Researcher: The target is a DUF995 domain-containing protein from a Betaproteobacteria bacterium. Its site mixes greasy, aromatic and charged side chains on strands and loops. How does a helical binder cover such a surface without stranding polar groups away from water?

The target sequence is: MLAALVVFVTPAQGELSWRSVRGADLPALFVDHELADGVHYAYQFRSDGTFTGFNMGKAIRGTWRIAGDEFCWTQPRRAAAEECFDVERSGSSIRLLRDGYEAFSAALTPVKRPSREGSPQ

The starting minibinder, 92 residues long, is: PAPGESLVDRLLEGDEPDFERFLIRETRPMTARQVIALLLVRLEYIERARPEDGEEVAALAAFLRRVAEQLPPDAPPADLYRALGAYDEAQQ

Predicted complex (target, then binder):
Amino acid sequence: MLAALVVFVTPAQGELSWRSVRGADLPALFVDHELADGVHYAYQFRSDGTFTGFNMGKAIRGTWRIAGDEFCWTQPRRAAAEECFDVERSGSSIRLLRDGYEAFSAALTPVKRPSREGSPQ
Amino acid sequence: PAPGESLVDRLLEGDEPDFERFLIRETRPMTARQVIALLLVRLEYIERARPEDGEEVAALAAFLRRVAEQLPPDAPPADLYRALGAYDEAQQ
């Protein structure tokens, strides 16, 4: 059944005005932000090149970096190899493209408290 | 790692390239109950492919049916995935 599904275009996001995000603009887009689709996953990216979160009820951790004009990440459980994507945004919505096709569609929003809260010690 | 891959992992990630991505994309607009219905069908496929897993499949299917009964009709899939994560951890 799932393997036989015809591609079904959802109209709401397909009509957004997408803009590429490249180069030096990419780190600020991800650092201290959460990538989440509201349903399956949420990942928080840190300036040290790590991310943590959940995917479908399972804790996930991995590494990320910006490579030229691409966002790249590695998740040890699923794939050993690094995956890289072109990034497009429309407001807080982003999509990660691989070979011209959308691999992920999600929101990127600031983490409600930055990784360093300045807790007095 | 690979030798301990759970039935929940097989259910959600599959053994096909990109199955997890496909599942995420196609179920995003669904309720938890709609996803459960789809996962129950997939469990039948998993059992058919490996009949020796039948007892384990039956247990997970029963769990999924209980979750569907306990969740509100419009519950988001996140509630289902939280329950599946807890189920999987209890099996470890």

Modeller: Each trial tests that by changing the binder and comparing it with the best design so far. All structures and outcomes here are computed, and none has been measured.

Researcher: The first trial changes R to A at position 21, I to V at 24 and D to S at 88. What do the originals touch?

Modeller: R21 and D88 form salt bridges with the target's E83 and K58, respectively, while I24 rests against its H40, Y41 and M56. The variant ranks far lower, with no reliable placement on the target. Losing two charge pairs and some packing could explain that, but the effects cannot be separated.

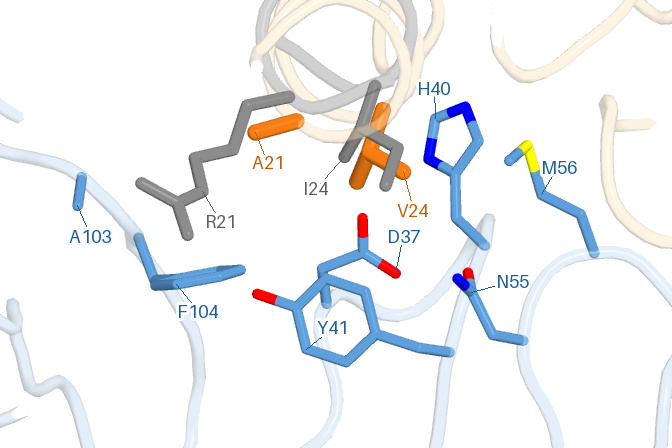
Binder substitutions I to V at 24 and R to A at 21, overlaid on the earlier pose near target H40, M56 and F104, with old side chains gray, new ones orange and target residues blue. These views use one predicted model apiece and draw its polar contacts as dashes; a bond that most other predictions lack is treated as absent in the text.

Researcher: What about I to V at position 24 alone, against those same three target residues?

Modeller: That is a predicted loss. Valine reaches all three, but with one carbon fewer it probably fills the space less well.

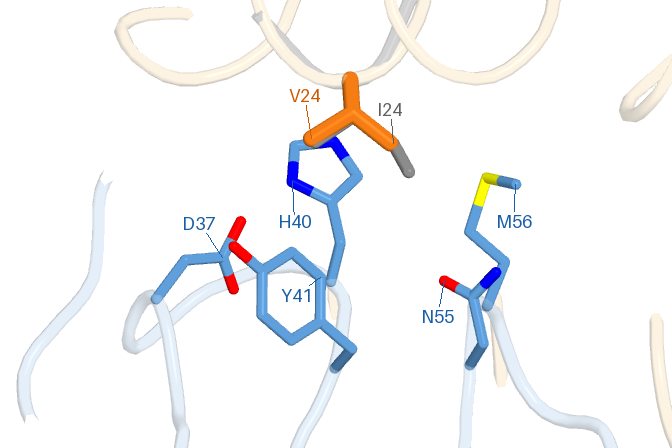
I to V at binder position 24, beside target H40, Y41 and M56.

Researcher: Next come E to D at position 26, R to W at 28 and Y to T at 81.

Modeller: E26 has no consistent partner, and R28 only grazes the target around V39 and H40. Y81 hydrogen-bonds to the target's H40 and lies against both it and M56. This combination is predicted to destabilize the complex greatly, leaving its arrangement uncertain. Removing the tyrosine is a plausible cause, though the bulky tryptophan could also interfere.

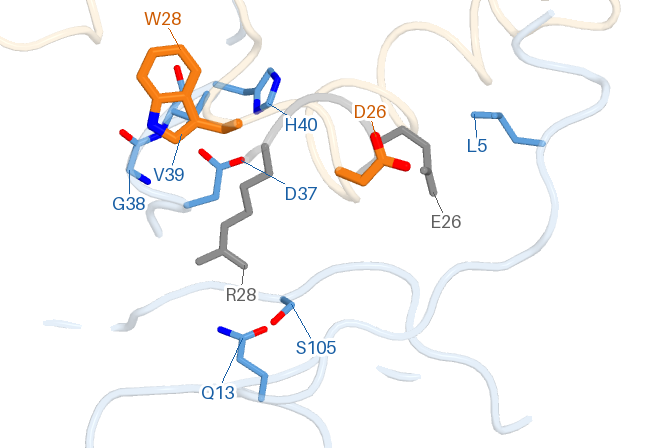
R to W at 28 and E to D at 26, overlaid on the earlier binder pose near target D37, V39 and H40.

Researcher: In a binder loop, E13 pairs with the target's R78. What does E to W at position 13 do?

Modeller: The ranking hardly moves, so the substitution is not kept. Tryptophan lies against the target's K58, I60, R77 and R78, and binder L23 replaces E20 against target M56. The added packing may simply offset the lost salt bridge.

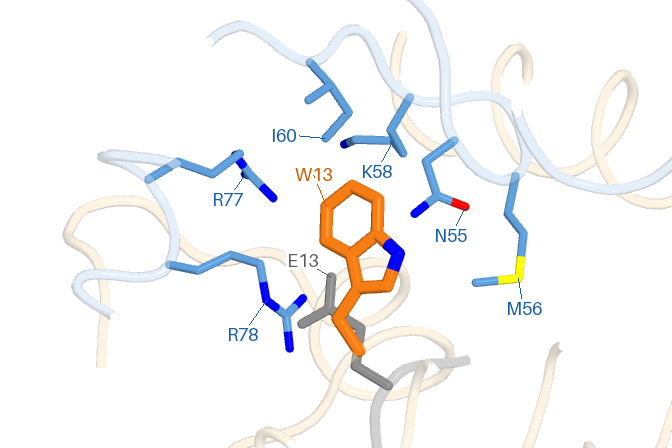
E to W at binder position 13, with target K58, I60, R77 and R78.

Researcher: And R to D at position 21? Besides pairing with the target's E83, that arginine touches its F104 and sits near the like charge of its R98.

Modeller: The reversal is expected to hurt. Aspartate finds a new salt bridge with the target's R78, which apparently does not repay the lost charge pair and aromatic contact.

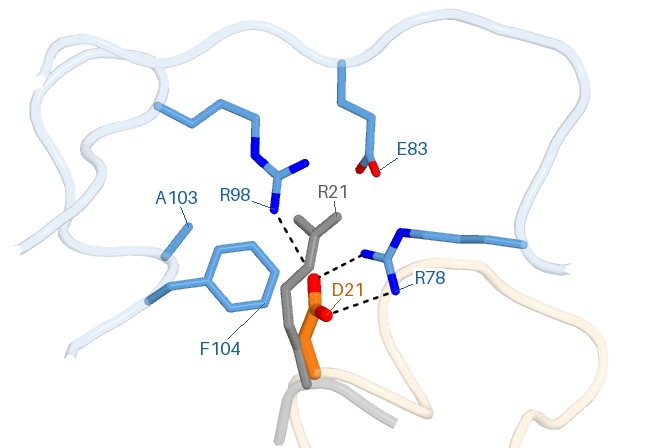
R to D at binder position 21, among target R78, E83, R98 and F104.

Researcher: Suppose we combine L to F at position 12, F to V at 19 and R to N at 21.

Modeller: L12 leans on the target's M56, F19 has no steady contact with the target, and R21 holds the bridge to its E83. The predicted loss is large, and no dependable pose emerges. That bridge is again sacrificed, but shrinking F19 might also disturb the binder's own fold.

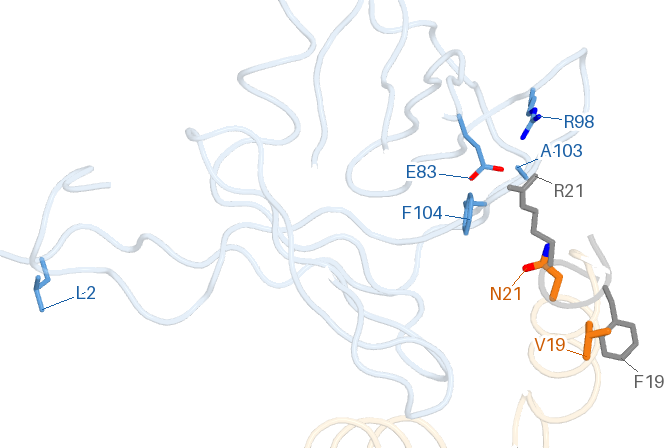
R to N at 21 and F to V at 19 in the binder, with target E83, R98 and F104.

Researcher: What about Y to N at position 81 alone, where the ring meets the target's H40 and M56?

Modeller: By the model, this variant is far less likely to bind, and its position on the target is unresolved. Asparagine can hydrogen-bond but is short and has no ring, which suggests that tyrosine's reach and broad surface matter.

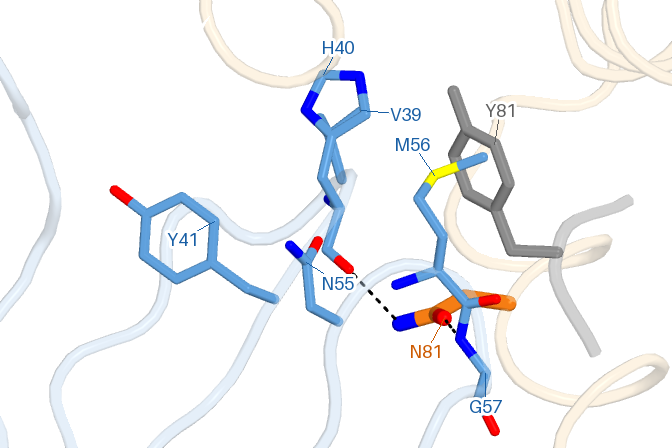
Y to N at binder position 81, near target H40 and M56.

Researcher: Now take L to I at position 12, T to P at 27 and L to F at 38.

Modeller: L12 touches the target's M56, T27 hydrogen-bonds to its H40, and L38 makes no lasting contact with it. The result ranks much lower and has no trustworthy pose. Proline removes a hydroxyl and can distort the second helix, although either other substitution may contribute.

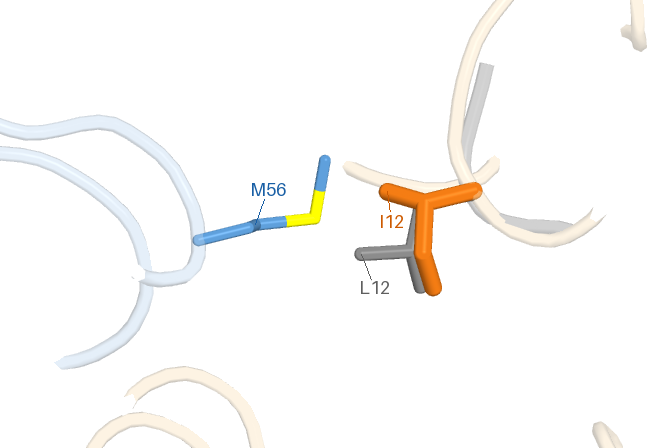
L to I at binder position 12, overlaid on the earlier pose beside target M56.

Researcher: How about L to E at position 12, I to Y at 24 and R to M at 28?

Modeller: L12 and I24 share the target's M56, I24 also meets its H40 and Y41, and R28 just brushes the site. Together these are a predicted gain, and all three enter the best design so far.

The pose shifts. Y24 hydrogen-bonds to the target's D37 and H40 and lies against H40 and M56. M28 also contacts H40, while E12 touches target M56 and hydrogen-bonds to the backbone of G57. Binder R21 gives up its bridge to target E83. Fuller coverage of these loops may outweigh that loss, but no single substitution can take the credit.

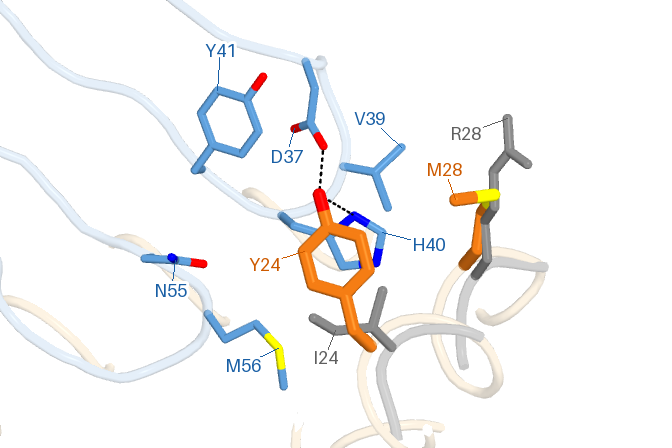
I to Y at 24 and R to M at 28, with the old binder overlaid on the new pose near target D37, H40 and M56.

Researcher: From there, consider E to V at position 12, E to Q at 20 and A to D at 78.

Modeller: E12 bonds to the target's G57, and E20 now pairs with its K58. A78 sits against target V39, their backbones hydrogen-bonded. The set is expected to hurt badly, and no clear complex forms in the prediction. Two polar links are given up, and aspartate may be costly to bury beside a valine.

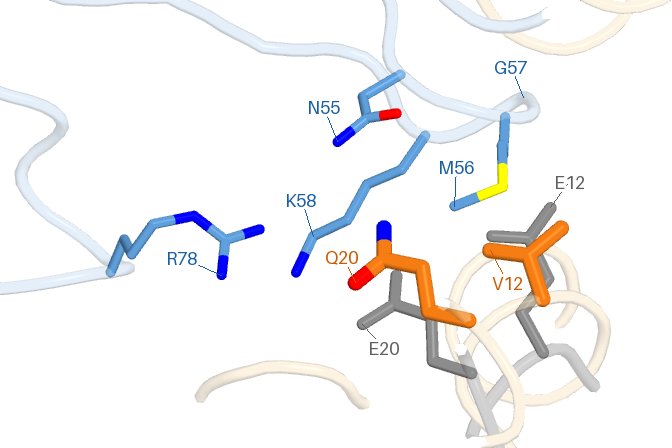
E to V at 12 and E to Q at 20 in the binder, near target M56, G57 and K58.

Researcher: Y24 engages the target's D37, H40 and M56. What happens with Y to R at position 24?

Modeller: It ranks far lower, with no convincing placement. Arginine could in principle pair with the target's D37, but a flexible, charged chain probably cannot replace a ring against histidine and methionine.

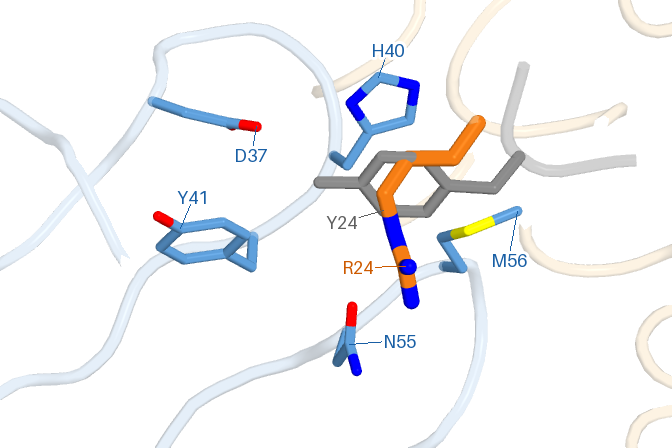
Y to R at binder position 24, near target D37, H40 and M56.

Researcher: G85, in the fifth helix, shares a backbone hydrogen bond with the target's G57. What about G to A at position 85?

Modeller: That is predicted to stabilize the complex, and it is carried forward. The bond stays, and alanine adds packing against the target's K58 and A59. Nearby contacts rearrange: binder E12 gains a bridge to target K58, while binder D88 leaves target A59. The methyl group likely fills a small gap, and alanine also favors a helix more than glycine does.

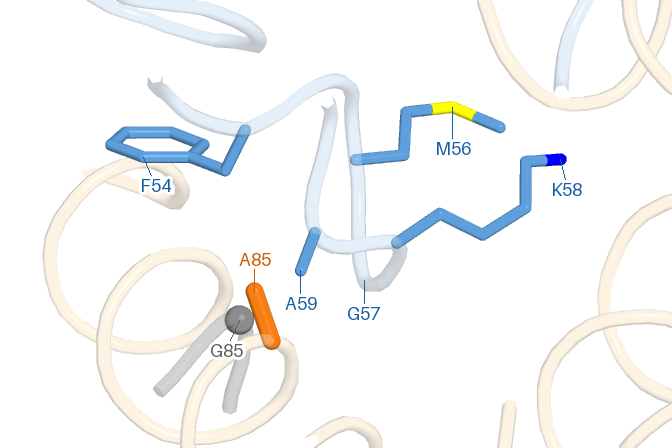
G to A at binder position 85, beside target G57, K58 and A59.

Researcher: P77 rests on the target's V39. How does P to L at position 77 fare?

Modeller: It is a predicted loss. Leucine still touches that valine, but binder A85 loses its backbone bond to target G57, and binder E20 its bridge to target R78. The substitution may reseat the helix, though the local contact alone does not explain the result.

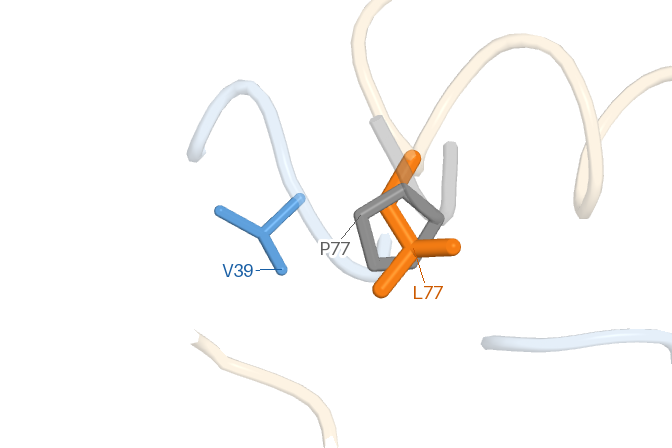
P to L at binder position 77, next to target V39.

Researcher: Then come E to L at position 12, E to Y at 20 and M to V at 28.

Modeller: E12 contacts the target's M56, G57 and K58, E20 bridges to its K58 and R78, and M28 covers its V39 and H40. The variant ranks higher and becomes the best design so far.

Y20 now lies against target M56, while L12 and V28 make only glancing contacts. Binder A78 gains packing on target G38 and F54. Enclosing the methionine with another ring may be worth more than exposed salt bridges, but the three substitutions are tested only together.

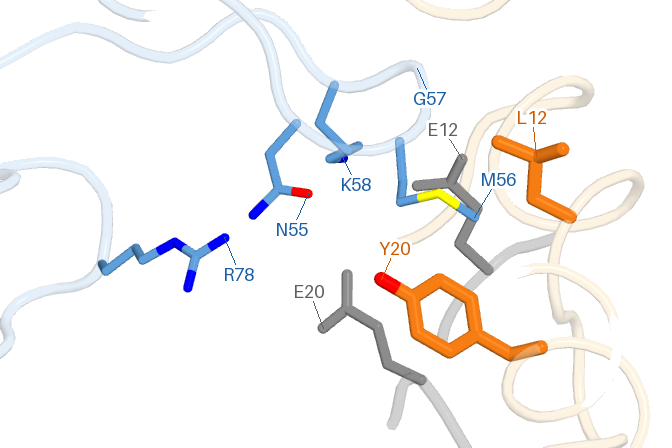
E to L at 12 and E to Y at 20 in the binder, around target M56, G57 and K58.

Researcher: What of Y to Q at position 24, P to D at 77 and Y to F at 81?

Modeller: Y24 covers the target's H40 and M56, P77 its V39, and Y81 now its F54 and M56. The model makes binding much less likely and cannot settle on a pose. Polar groups replace two packing side chains, which may be enough, so this says little about whether Y81 needs its hydroxyl.

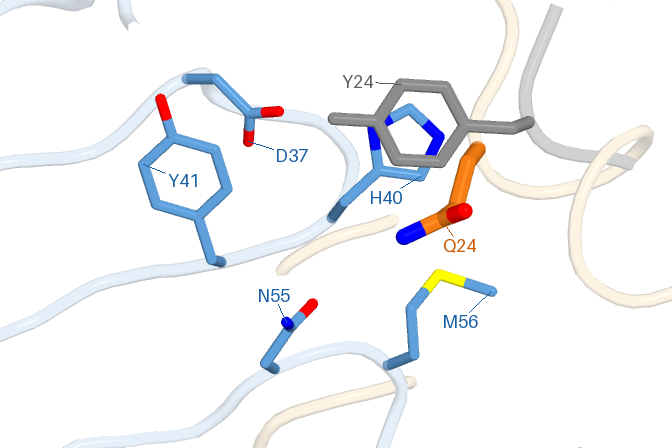
Y to Q at binder position 24, overlaid on the earlier pose near target H40 and M56.

Researcher: D9 pairs with the target's K58. And D to E at position 9?

Modeller: The prediction is essentially unchanged, and aspartate stays. Glutamate keeps the bridge and adds some packing on that lysine, so either length of acid seems to serve.

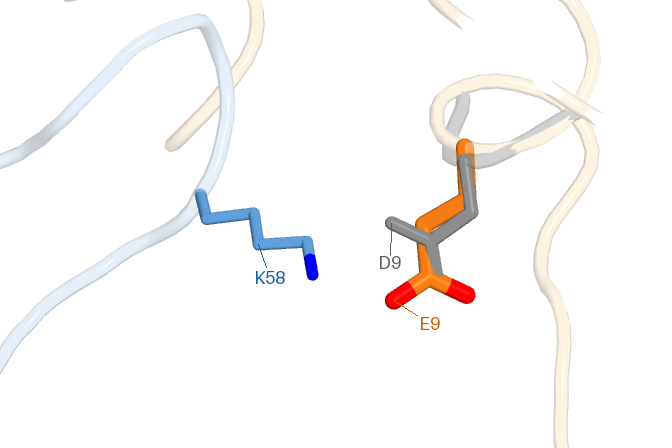
D to E at binder position 9, with target K58.

Researcher: Take Y to Q at position 24, A to S at 78 and A to E at 85.

Modeller: Y24 lies on the target's H40 and M56, A78 nestles against its G38, V39 and F54, and A85 against its G57, K58 and A59. This is predicted to destabilize the complex severely, with no reliable geometry. A ring is lost, and more polar side chains may fit poorly in the alanines' close quarters.

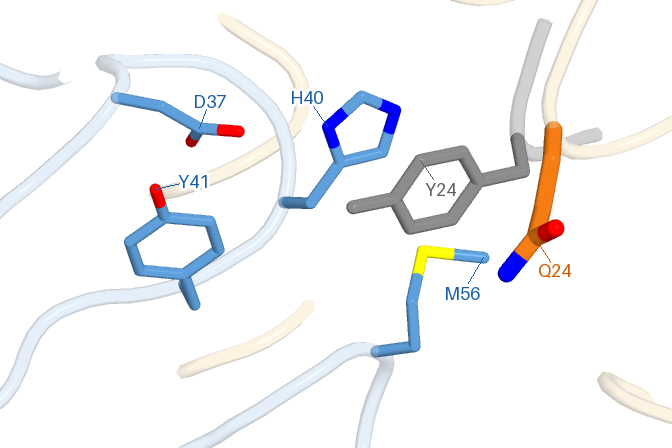
Y to Q at binder position 24, overlaid on the earlier pose beside target D37, H40, Y41 and M56.

Researcher: How about D to R at position 9, Y to A at 81 and E to V at 89?

Modeller: D9 and E89 pair with the target's K58 and R61, respectively, and Y81 spans its F54 and M56. The predicted loss is large, and the placement is indeterminate. Both charge pairs go along with the ring, so the blame cannot be divided.

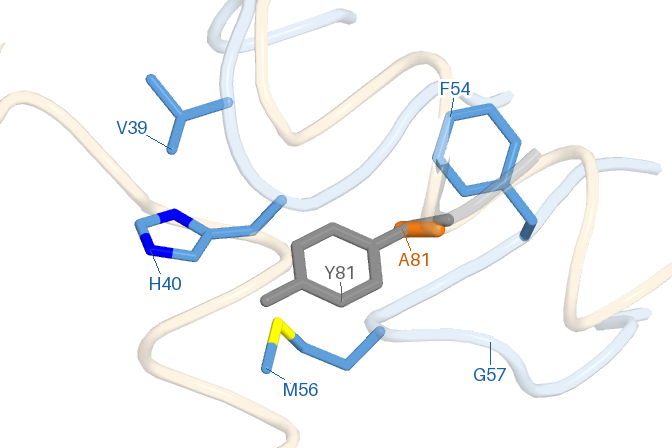
Y to A at binder position 81, overlaid on the earlier pose near target F54 and M56.

Researcher: Which design ranks highest overall?

Modeller: The one with Y20, Y24, V28 and A85, and with position 12 back at leucine. It ranks far above the start, and its predicted interface is confident.

Its sequence is: PAPGESLVDRLLEGDEPDFYRFLYRETVPMTARQVIALLLVRLEYIERARPEDGEEVAALAAFLRRVAEQLPPDAPPADLYRALAAYDEAQQ

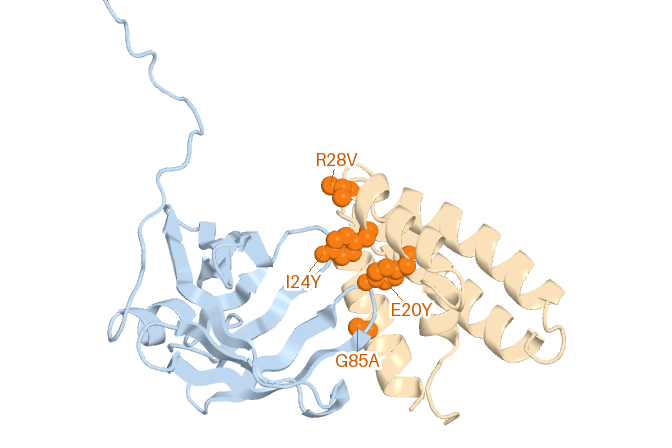
The final complex, with the target pale blue, the binder pale orange and side chains that differ from the start as orange spheres.

Researcher: What does this target want from a binder?

Modeller: The predictions favor surrounding the target's M56 with large nonpolar surfaces, here binder Y20, L23, Y24 and Y81, with Y24 also covering target H40 and Y81 reaching target F54. Single substitutions support the rings at 24 and 81, while the case for 20 is less direct.

They favor compact residues where the fifth helix meets the target: P77 and A78 by its V39, and A85 along its G57 to A59. At the edges, acids at binder positions 9 and 89 complement the target's K58 and R61, though neither bridge is removed in isolation.

They argue against arginine at 24, small side chains at 81 and leucine at 77. Evidence from combined substitutions also cautions against charges at 77, 78 or 85 and proline within the second helix.